Client: The target is the putative HNH nuclease YajD from Bacillota.

Target sequence: MNKKLYNYIITGDVDKFYNDRIWRKKRRYIIERDNKECQKCKRKGGYSKATCVHHKKHLKEYPLLALDDDNLESLCDTCHNEEHPEKLIKNTKEKFTTEERWE

Starting antibody Fv, numbered sequentially along each chain: VH: QVQLVQSGAEVKKPGASVKVSCKASGYTISDYILSWVRQAPGQGLEWMGWILQKVGIDSYNQKLQGRVTMTTDTSTSTAYMELRSLRSDDTAVYYCARGLQNLSLSKGYWGQGTLVTVSS VL: DIVMTQSPDSLAVSLGERATINCKSSQSLYKSSTGINRLTWYQQKPGQPPKLLIYWASTRASGVPDRFSGSGSGTDFTLTISSLQAEDVAVYYCQSSYTTEPTFGQGTKLEIK

Predicted starting complex, target first:
């Protein structure tokens, strides 16, 4: 297991987690697994292009599920924002956090 | 519901060791960071260390270096903190705690405390 | 190591009056990637373990009365009790979670004047 990635989660250094090579490879894999489409839209019978990879159980609380394929799904921005409405108020100018928002 | 229940009070001589247990219920103990904190009589809180067993990572307070060992027995859902080479200034209430990292869904869970008295 | 320094060490306040406790860290606790200050406040009554009051500098934990508030950013943080009640007699601690090694302030004892 990659101890460095889990330390980033524990300390809230989310930019370092999402910039790590291991996360970027996992993200690509999940998007291809999901046929590049939003899984929440798909469950509703619709279609939207995936723009991010979402942790179903939040990264901060469930660090062991950080790279678990079953805890990861591709979402569009709209569906991702529905999962994290409190983050819509915050500026997204911070690098490398705009695709996988906390909470 | 999450609960942390610690072993009973202990009286030790200088130079001995003590091993405090912390039995967790309501969650899988190895899946979360478990911290140990102590408090000498009339004093503040001193963080001792934490362990995240399933990932195999930990951190120890450097001021206690070499004297503290933390372990987890998943089969009994019990964490242990062992403090060796006891001194009189190790007299304290020892707590296990979950949630000191204040992750977004974390809640503060503390054991009831274990008084360890080190005296001649 | 992050050093957390509280002031004052002890404080006596009349019932119904405002109590203010300060906490200063040796380095910034602000995580720019999340916009969160990694500062926590605990209340500890005699014979009890600490109880979570405030996390992320200003967010009240569930069940904490509105009279408790946290403020501040970076290195300077404040816990305020707007109208002191008898049950608020306790020792208050700040705690950093900015690194993997959390650290506590030395505590502030709050008493009724």
């Amino acid at each position: 297991m990659n101890k460095k990635l889990y330390n980033y989660i524990i300390t809230g250094d989310v930019d370092k987690f999402y910039n790590d090579r291991i996360w970027r490879k996992k993200r690509r894999y999940i998007i291809e697994r999901d046929n590049k489409e939003c899984q929440k839209c798909k469950r509703k019978g619709g279609y939207s292009k995936a723009t991010c990879v979402h942790h179903k159980k939040h990264l901060k609380e469930y660090p062991l599920l950080a790279l678990d394929d079953d805890n990861l799904e591709s979402l569009c921005d709209t569906c991702h924002n529905e999962e994290h409405p409190e983050k819509l108020i915050k500026n997204t100018k911070e690098k490398f956090t705009t695709e996988e928002r906390w909470e | 519901q999450v609960q942390l229940v610690q072993s009973g009070a202990e009286v030790k001589k200088p130079g001995a060791s003590v091993k405090v247990s912390c039995k967790a219920s309501g969650y899988t103990i190895s899946d979360y960071i478990l911290s140990w904190v102590r408090q000498a009589p009339g004093q503040g809180l001193e963080w001792m260390g934490w362990i995240l067993q399933k990932v195999g990572i930990d951190s120890y307070n450097q001021k206690l270096q070499g004297r503290v060992t933390m372990t987890t027995d998943t089969s009994t859902s019990t964490a242990y903190m062992e403090l060796r080479s006891l001194r009189s200034d190790d007299t304290a209430v020892y707590y296990c705690a979950r949630g000191l990292q204040n992750l977004s869904l974390s809640k503060g869970y503390w054991g009831q405390g274990t008084l360890v008295t080190v005296s001649s | 190591d992050i050093v957390m320094t509280q002031s004052p060490d002890s404080l006596a306040v009349s019932l119904g009056e405002r109590a203010t406790i300060n906490c200063k860290s040796s380095q910034s606790l602000y995580k720019s990637s999340t916009g969160i200050n990694r500062l926590t406040w605990y209340q500890q009554k005699p014979g009890q373990p600490p109880k979570l009051l405030i996390y992320w500098a200003s967010t009240r934990a569930s069940g904490v009365p509105d009279r408790f508030s946290g403020s501040g950013s970076g290195t300077d943080f404040t816990l305020t009790i707007s109208s002191l009640q008898a049950e608020d007699v306790a020792v208050y601690y700040c705690q950093s979670s900015y690194t993997t090694e959390p650290t506590f302030g030395q505590g502030t004892k709050l008493e009724i004047k």

Consultant: Every structure and binding outcome here comes from prediction, and none has been measured.

Client: What does heavy-chain Lys54Trp do?

Consultant: Predicted affinity falls. Lys54 in CDR-H2 rests against target Leu64, whereas the tryptophan variant cannot be placed reliably on the target. The rigid ring may be too bulky here, but that is an inference. The starting design remains the template.

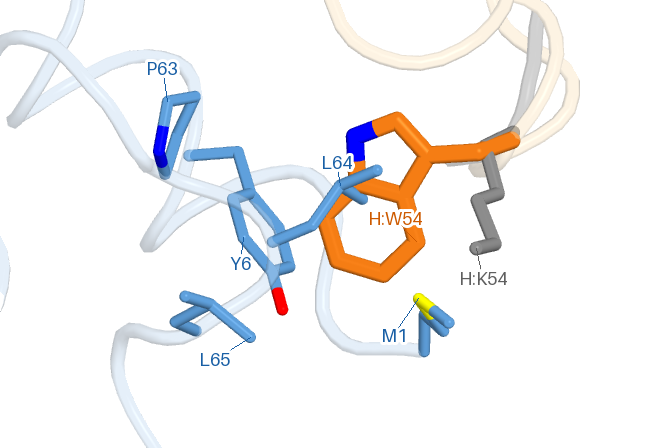
Heavy-chain Lys54Trp is laid onto the template's pose near target Tyr6, Pro63 and Leu64, with the old side chain gray, the new one orange and target residues blue. The close-ups each come from a single predicted structure, whose polar contacts are dashed; the text goes by what most predictions agree on, which may be fewer bonds.

Client: What about heavy-chain Asn102Leu/Lys107Met?

Consultant: The pair is computed to be favorable and becomes the template. Neither CDR-H3 position had a steady target contact. Now the pose shifts and Leu102 meets target Pro63, while Met107 stays uninvolved. Heavy-chain Leu103 gains target Ile9 and Pro63, and Leu105 gains Ile10, although heavy-chain Asp31 and Val55 lose target Leu64. Better nonpolar packing is a plausible cause, but neither mutation can take sole credit.

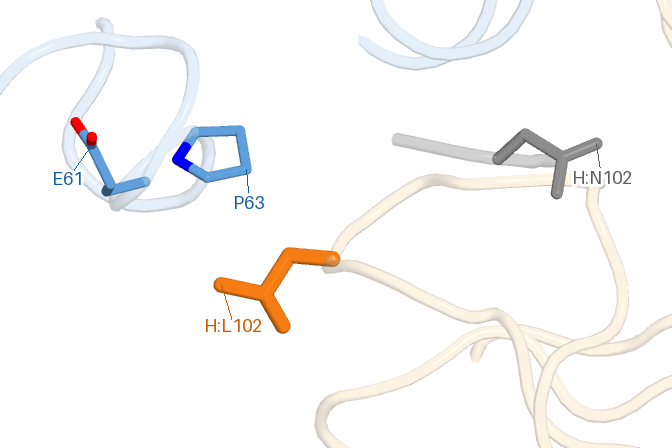
Heavy-chain Asn102Leu is shown by target Glu61 and Pro63, with the old binder laid onto the new pose.

Client: And heavy-chain Leu105Gly with light-chain Ser97Lys?

Consultant: Predicted affinity falls sharply. Leu105 lay against target Ile10, and Ser97 in CDR-L3 only grazed target Thr11. The variant has no dependable pose. Glycine removes a nonpolar side chain and lysine adds a long, charged one, so either could be responsible.

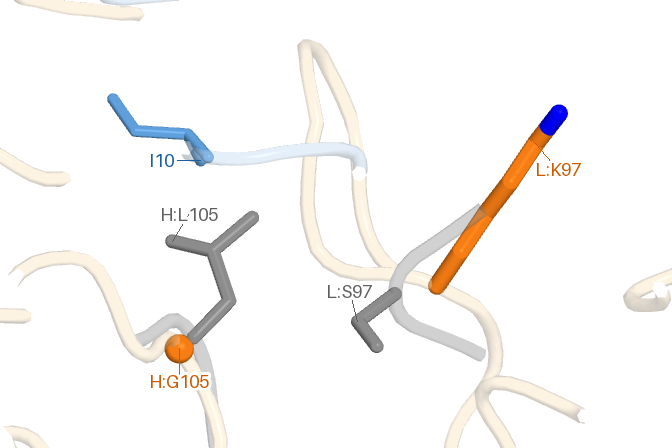
Heavy-chain Leu105Gly and light-chain Ser97Lys are laid onto the template's pose near target Ile10.

Client: How does heavy-chain Lys54His with light-chain Arg38Lys fare?

Consultant: Predicted affinity holds steady, so the template stays. His54 keeps the contact with target Leu64, suggesting that a smaller ring than tryptophan's fits. Lys38 in CDR-L1, like arginine, hydrogen-bonds to the backbone of target Ile10 and lies against Thr11. Both are long, positive hydrogen-bond donors, which probably explains the tolerance.

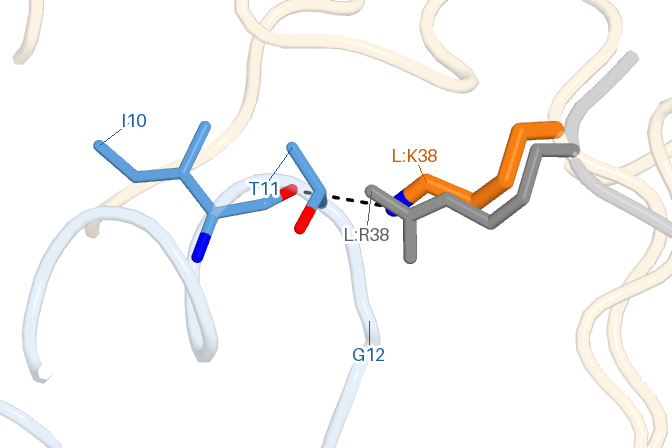
Light-chain Arg38Lys is shown with target Ile10, Thr11 and Gly12.

Client: What happens with heavy-chain Trp50His/Leu103Pro?

Consultant: The pair is computed to be neutral and is not kept. Trp50 covered target Ile10, and Leu103 touched Ile9, Ile10 and Pro63; neither replacement makes a steady contact. The pose shifts, bringing heavy-chain Leu52 onto target Tyr6 and heavy-chain Val55 onto target Met1 and Lys3. These gains may compensate, though several other contacts also disappear.

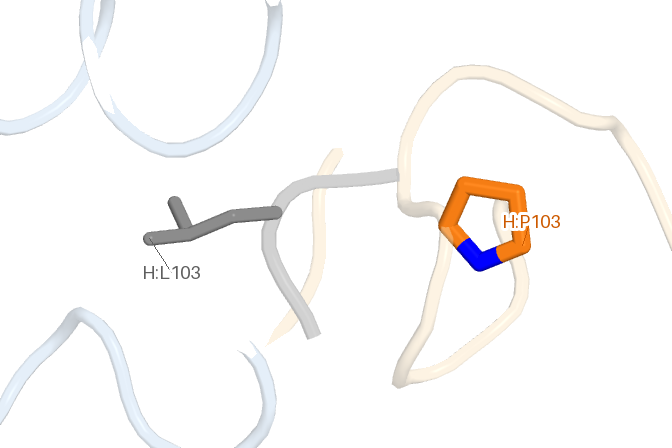
Heavy-chain Leu103Pro is shown with the old binder laid onto the new pose and no target residue close enough to draw.

Client: And heavy-chain Leu105Val by itself?

Consultant: There is no real change in predicted affinity, and leucine stays. The shorter valine only brushes target Ile10, so full packing from this position appears dispensable.

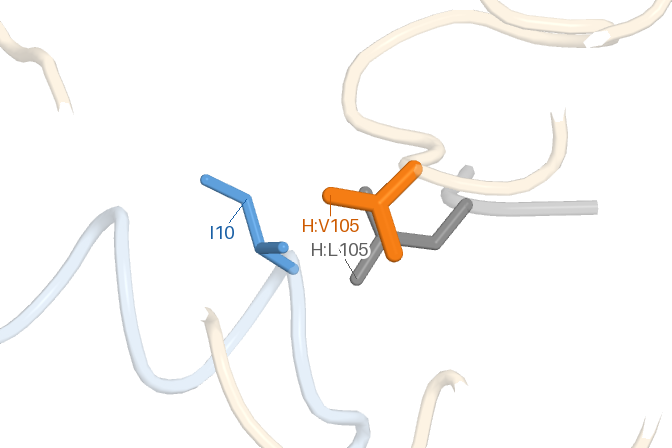
Heavy-chain Leu105Val is shown beside target Ile10.

Client: What does heavy-chain Ile29Phe/Val55Leu give?

Consultant: Predicted affinity rises, and this variant is the new template. Position 29 in CDR-H1 has no steady target contact either way. In CDR-H2, Val55 touched target Tyr6, and the longer leucine reaches Leu64 as well. Heavy-chain Asp31 and Leu102 also pick up target Leu64. Fuller coverage of that nonpolar side chain may explain the gain, though the two mutations arrive together.

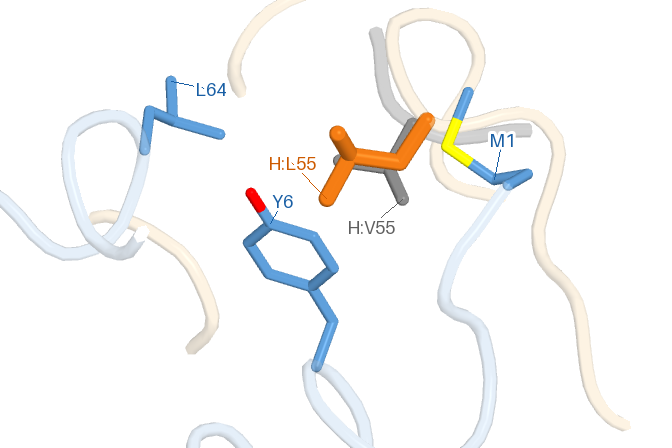
Heavy-chain Val55Leu is shown with target Met1, Tyr6 and Leu64.

Client: How about heavy-chain Phe29Ile/Leu103Phe?

Consultant: This comes out about even in predicted affinity, leaving the template in place. Position 29 still makes no steady contact. Phe103 keeps leucine's partners, target Ile9, Ile10, Pro63 and Leu64, and adds Tyr6, while heavy-chain Leu102 loses target Leu64. This hydrophobic patch seems to accept an aromatic ring without rewarding it.

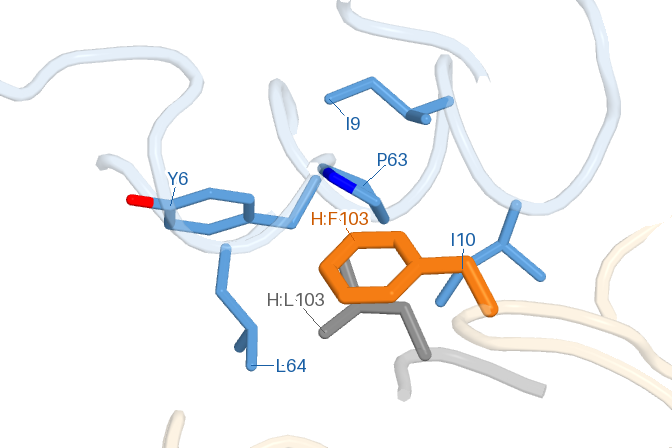
Heavy-chain Leu103Phe is shown among target Tyr6, Ile9, Ile10, Pro63 and Leu64.

Client: And heavy-chain Leu102Trp/Leu103Gln?

Consultant: That pair is computed to be strongly unfavorable. The pose shifts, and position 102 moves from target Pro63 and Leu64 to the charged Lys60 and Glu61. Gln103 keeps target Ile10 and hydrogen-bonds to the Lys60 backbone, but gives up Ile9, Pro63 and Leu64. The new bond apparently cannot repay the nonpolar packing lost at both positions.

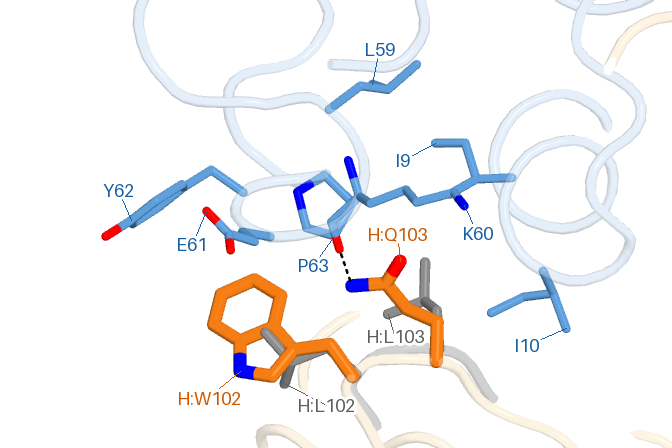
Heavy-chain Leu102Trp/Leu103Gln is shown near target Ile9, Ile10, Lys60, Glu61 and Pro63, with the old binder laid onto the new pose.

Client: What about heavy-chain Asp58Gly/Leu103Val?

Consultant: A large fall in affinity is predicted. Asp58 in CDR-H2 made a salt bridge and a backbone hydrogen bond with target Lys3, which glycine scarcely reaches. Val103 retains target Ile10 and Pro63 but falls short of Ile9 and Leu64. This variant cannot separate the two losses.

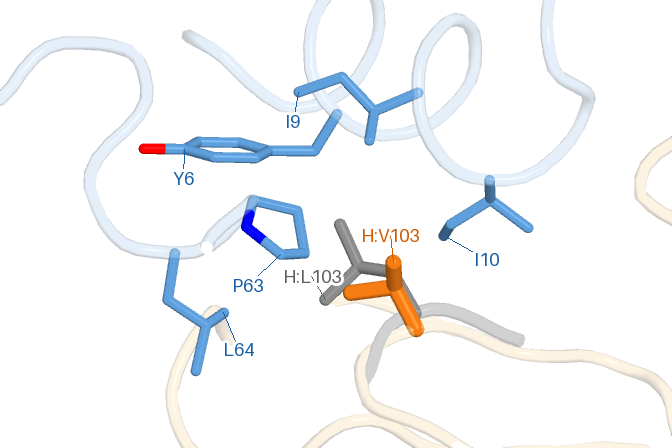
Heavy-chain Leu103Val is shown with target Tyr6, Ile9, Ile10, Pro63 and Leu64.

Client: What comes of light-chain Lys31Ser/Ser33Arg?

Consultant: Predicted affinity falls steeply. In the template's CDR-L1, Lys31 forms a salt bridge with target Asp13 and hydrogen-bonds to the Thr11 backbone. Ser33 hydrogen-bonds to target Asp15 and the backbones of Gly12 and Val14. No convincing pose emerges for the variant. Serine lacks lysine's charge and reach, and arginine may be too large for the close fit serine makes, despite the acidic neighbors.

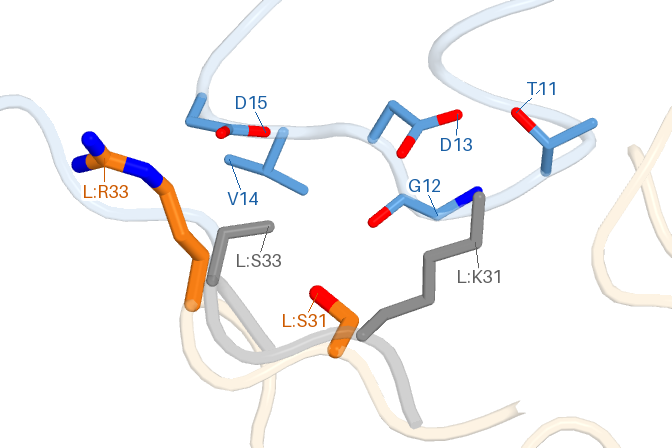
Light-chain Lys31Ser/Ser33Arg is laid onto the template's pose beside target Thr11 through Asp15.

Client: And heavy-chain Leu103Gly alone?

Consultant: It is computed to be highly unfavorable. Leucine's contacts with target Ile9, Ile10, Pro63 and Leu64 dwindle to faint ones with Ile10 and Pro63. Heavy-chain Trp50 also loses target Ile10, and heavy-chain Leu102 loses target Leu64. This single mutation suggests that Leu103 anchors the pose, though glycine may also loosen the loop. The earlier proline variant escaped such a penalty, perhaps through its shifted pose and more rigid backbone.

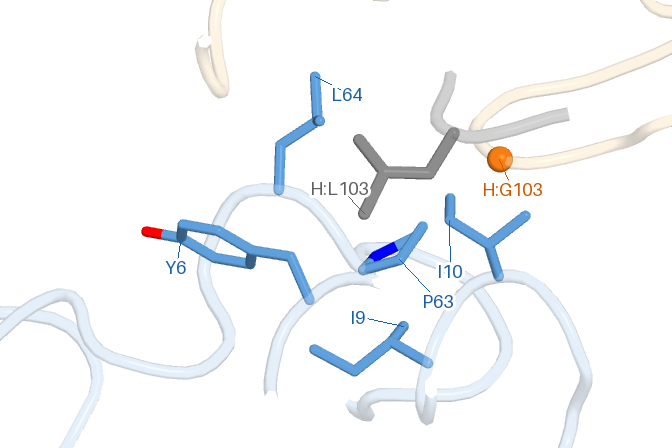
Heavy-chain Leu103Gly is shown with target Tyr6, Ile9, Ile10, Pro63 and Leu64.

Client: How does light-chain Ser33Arg/Arg38Phe do?

Consultant: Predicted affinity falls a long way, and the pose becomes uncertain. Ser33's hydrogen bonds are at stake again, and phenylalanine cannot replace those from Arg38 to the backbones of target Ile10 and Thr11. Ser33Arg now appears in two strongly unfavorable variants, which makes it suspect, but each has another plausible cause.

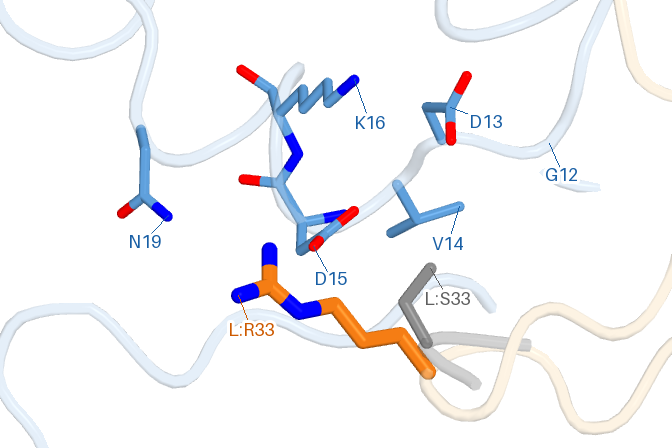
Light-chain Ser33Arg is laid onto the template's pose near target Gly12, Asp13, Val14 and Asp15.

Client: What about heavy-chain Leu103Ala with light-chain Ser97Asn?

Consultant: The combination is computed to be unfavorable. Ala103 keeps only target Pro63, while Asn97 skims target Thr11 much as serine did. Light-chain Trp56 also loses target Lys60. The reduced packing at 103 is the likelier cause, though size alone doesn't explain why the valine variant fares worse.

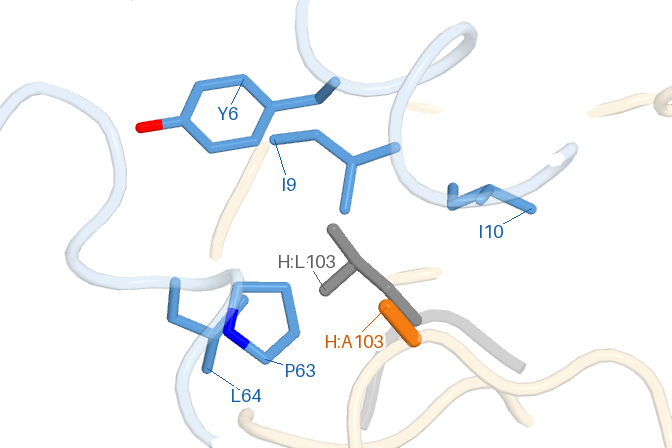
Heavy-chain Leu103Ala is shown with target Tyr6, Ile9, Ile10, Pro63 and Leu64.

Client: And heavy-chain Asp58Thr?

Consultant: Predicted affinity is essentially unchanged, so Asp58 stays. Threonine loses both the salt bridge and the backbone hydrogen bond with target Lys3, which suggests that neither is essential. That points toward Leu103Val in the earlier Asp58Gly/Leu103Val variant, although glycine at 58 could carry its own cost.

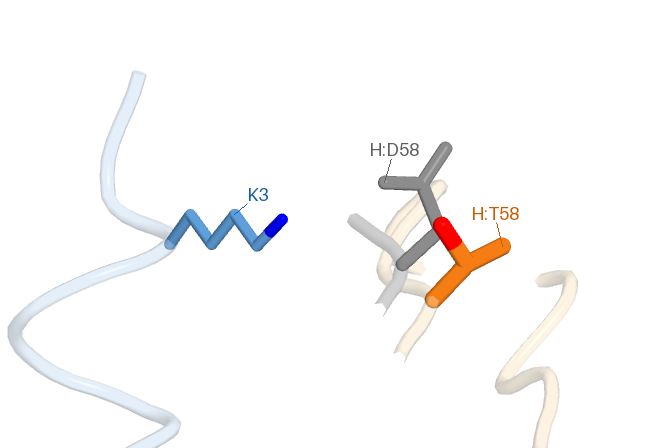
Heavy-chain Asp58Thr is shown beside target Lys3.

Client: What does heavy-chain Ile57Pro do?

Consultant: Predicted affinity rises, and the mutation joins the template. Ile57 in CDR-H2 touched target Lys3, and proline adds Tyr6. Heavy-chain Leu52 also gains target Tyr6, and light-chain Ile36 gains target Trp102. Meanwhile, heavy-chain Lys54 and Leu55 lose target Leu64, and heavy-chain Leu103 loses target Ile10. Proline may stiffen the loop in a shape that suits the tyrosine ring, but the contacts alone don't settle it.

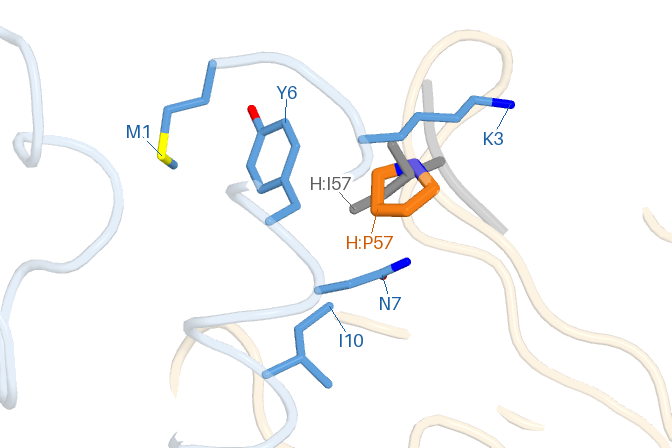
Heavy-chain Ile57Pro is shown with target Met1, Lys3, Tyr6, Asn7 and Ile10.

Client: Which design is best overall?

Consultant: The one carrying heavy-chain Ile29Phe/Val55Leu/Ile57Pro/Asn102Leu/Lys107Met, with the light chain unchanged. Its predicted affinity is far above that of the starting design, and its interface is modelled with confidence.

Final sequence: VH: QVQLVQSGAEVKKPGASVKVSCKASGYTFSDYILSWVRQAPGQGLEWMGWILQKLGPDSYNQKLQGRVTMTTDTSTSTAYMELRSLRSDDTAVYYCARGLQLLSLSMGYWGQGTLVTVSS VL: DIVMTQSPDSLAVSLGERATINCKSSQSLYKSSTGINRLTWYQQKPGQPPKLLIYWASTRASGVPDRFSGSGSGTDFTLTISSLQAEDVAVYYCQSSYTTEPTFGQGTKLEIK

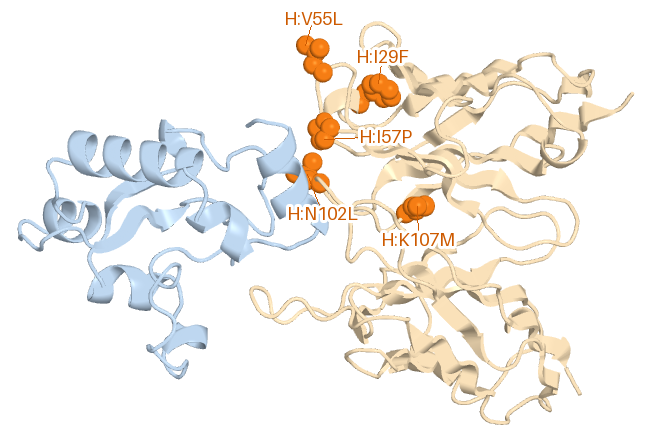
The final complex is shown with the target pale blue, the binder pale orange and the side chains that differ from the start as orange spheres.

Client: So what does this target want from a binder?

Consultant: The predictions favor nonpolar heavy-chain coverage of target Tyr6, Ile9, Ile10, Pro63 and Leu64. Position 103 is central and suits leucine or phenylalanine. Around it, the best design sets Leu102 against target Pro63, Pro57 and Leu52 against target Tyr6, and Ile33, Trp50 and Leu105 against target Ile10. Valine also serves at 105, and the charge at 58 appears optional.

From the light chain, they favor keeping the polar contacts along target Ile10 through Asp15: positive Lys31 for target Asp13, small hydrogen-bonding Ser33, and arginine or lysine at 38 for the target backbone.

They argue against tryptophan at heavy-chain 54 and glycine at heavy-chain 103. With less certainty, because the mutations come in pairs, they also disfavor alanine, valine or glutamine at heavy-chain 103, tryptophan at 102 and glycine at 105, along with light-chain Ser31, Arg33, Phe38 and Lys97.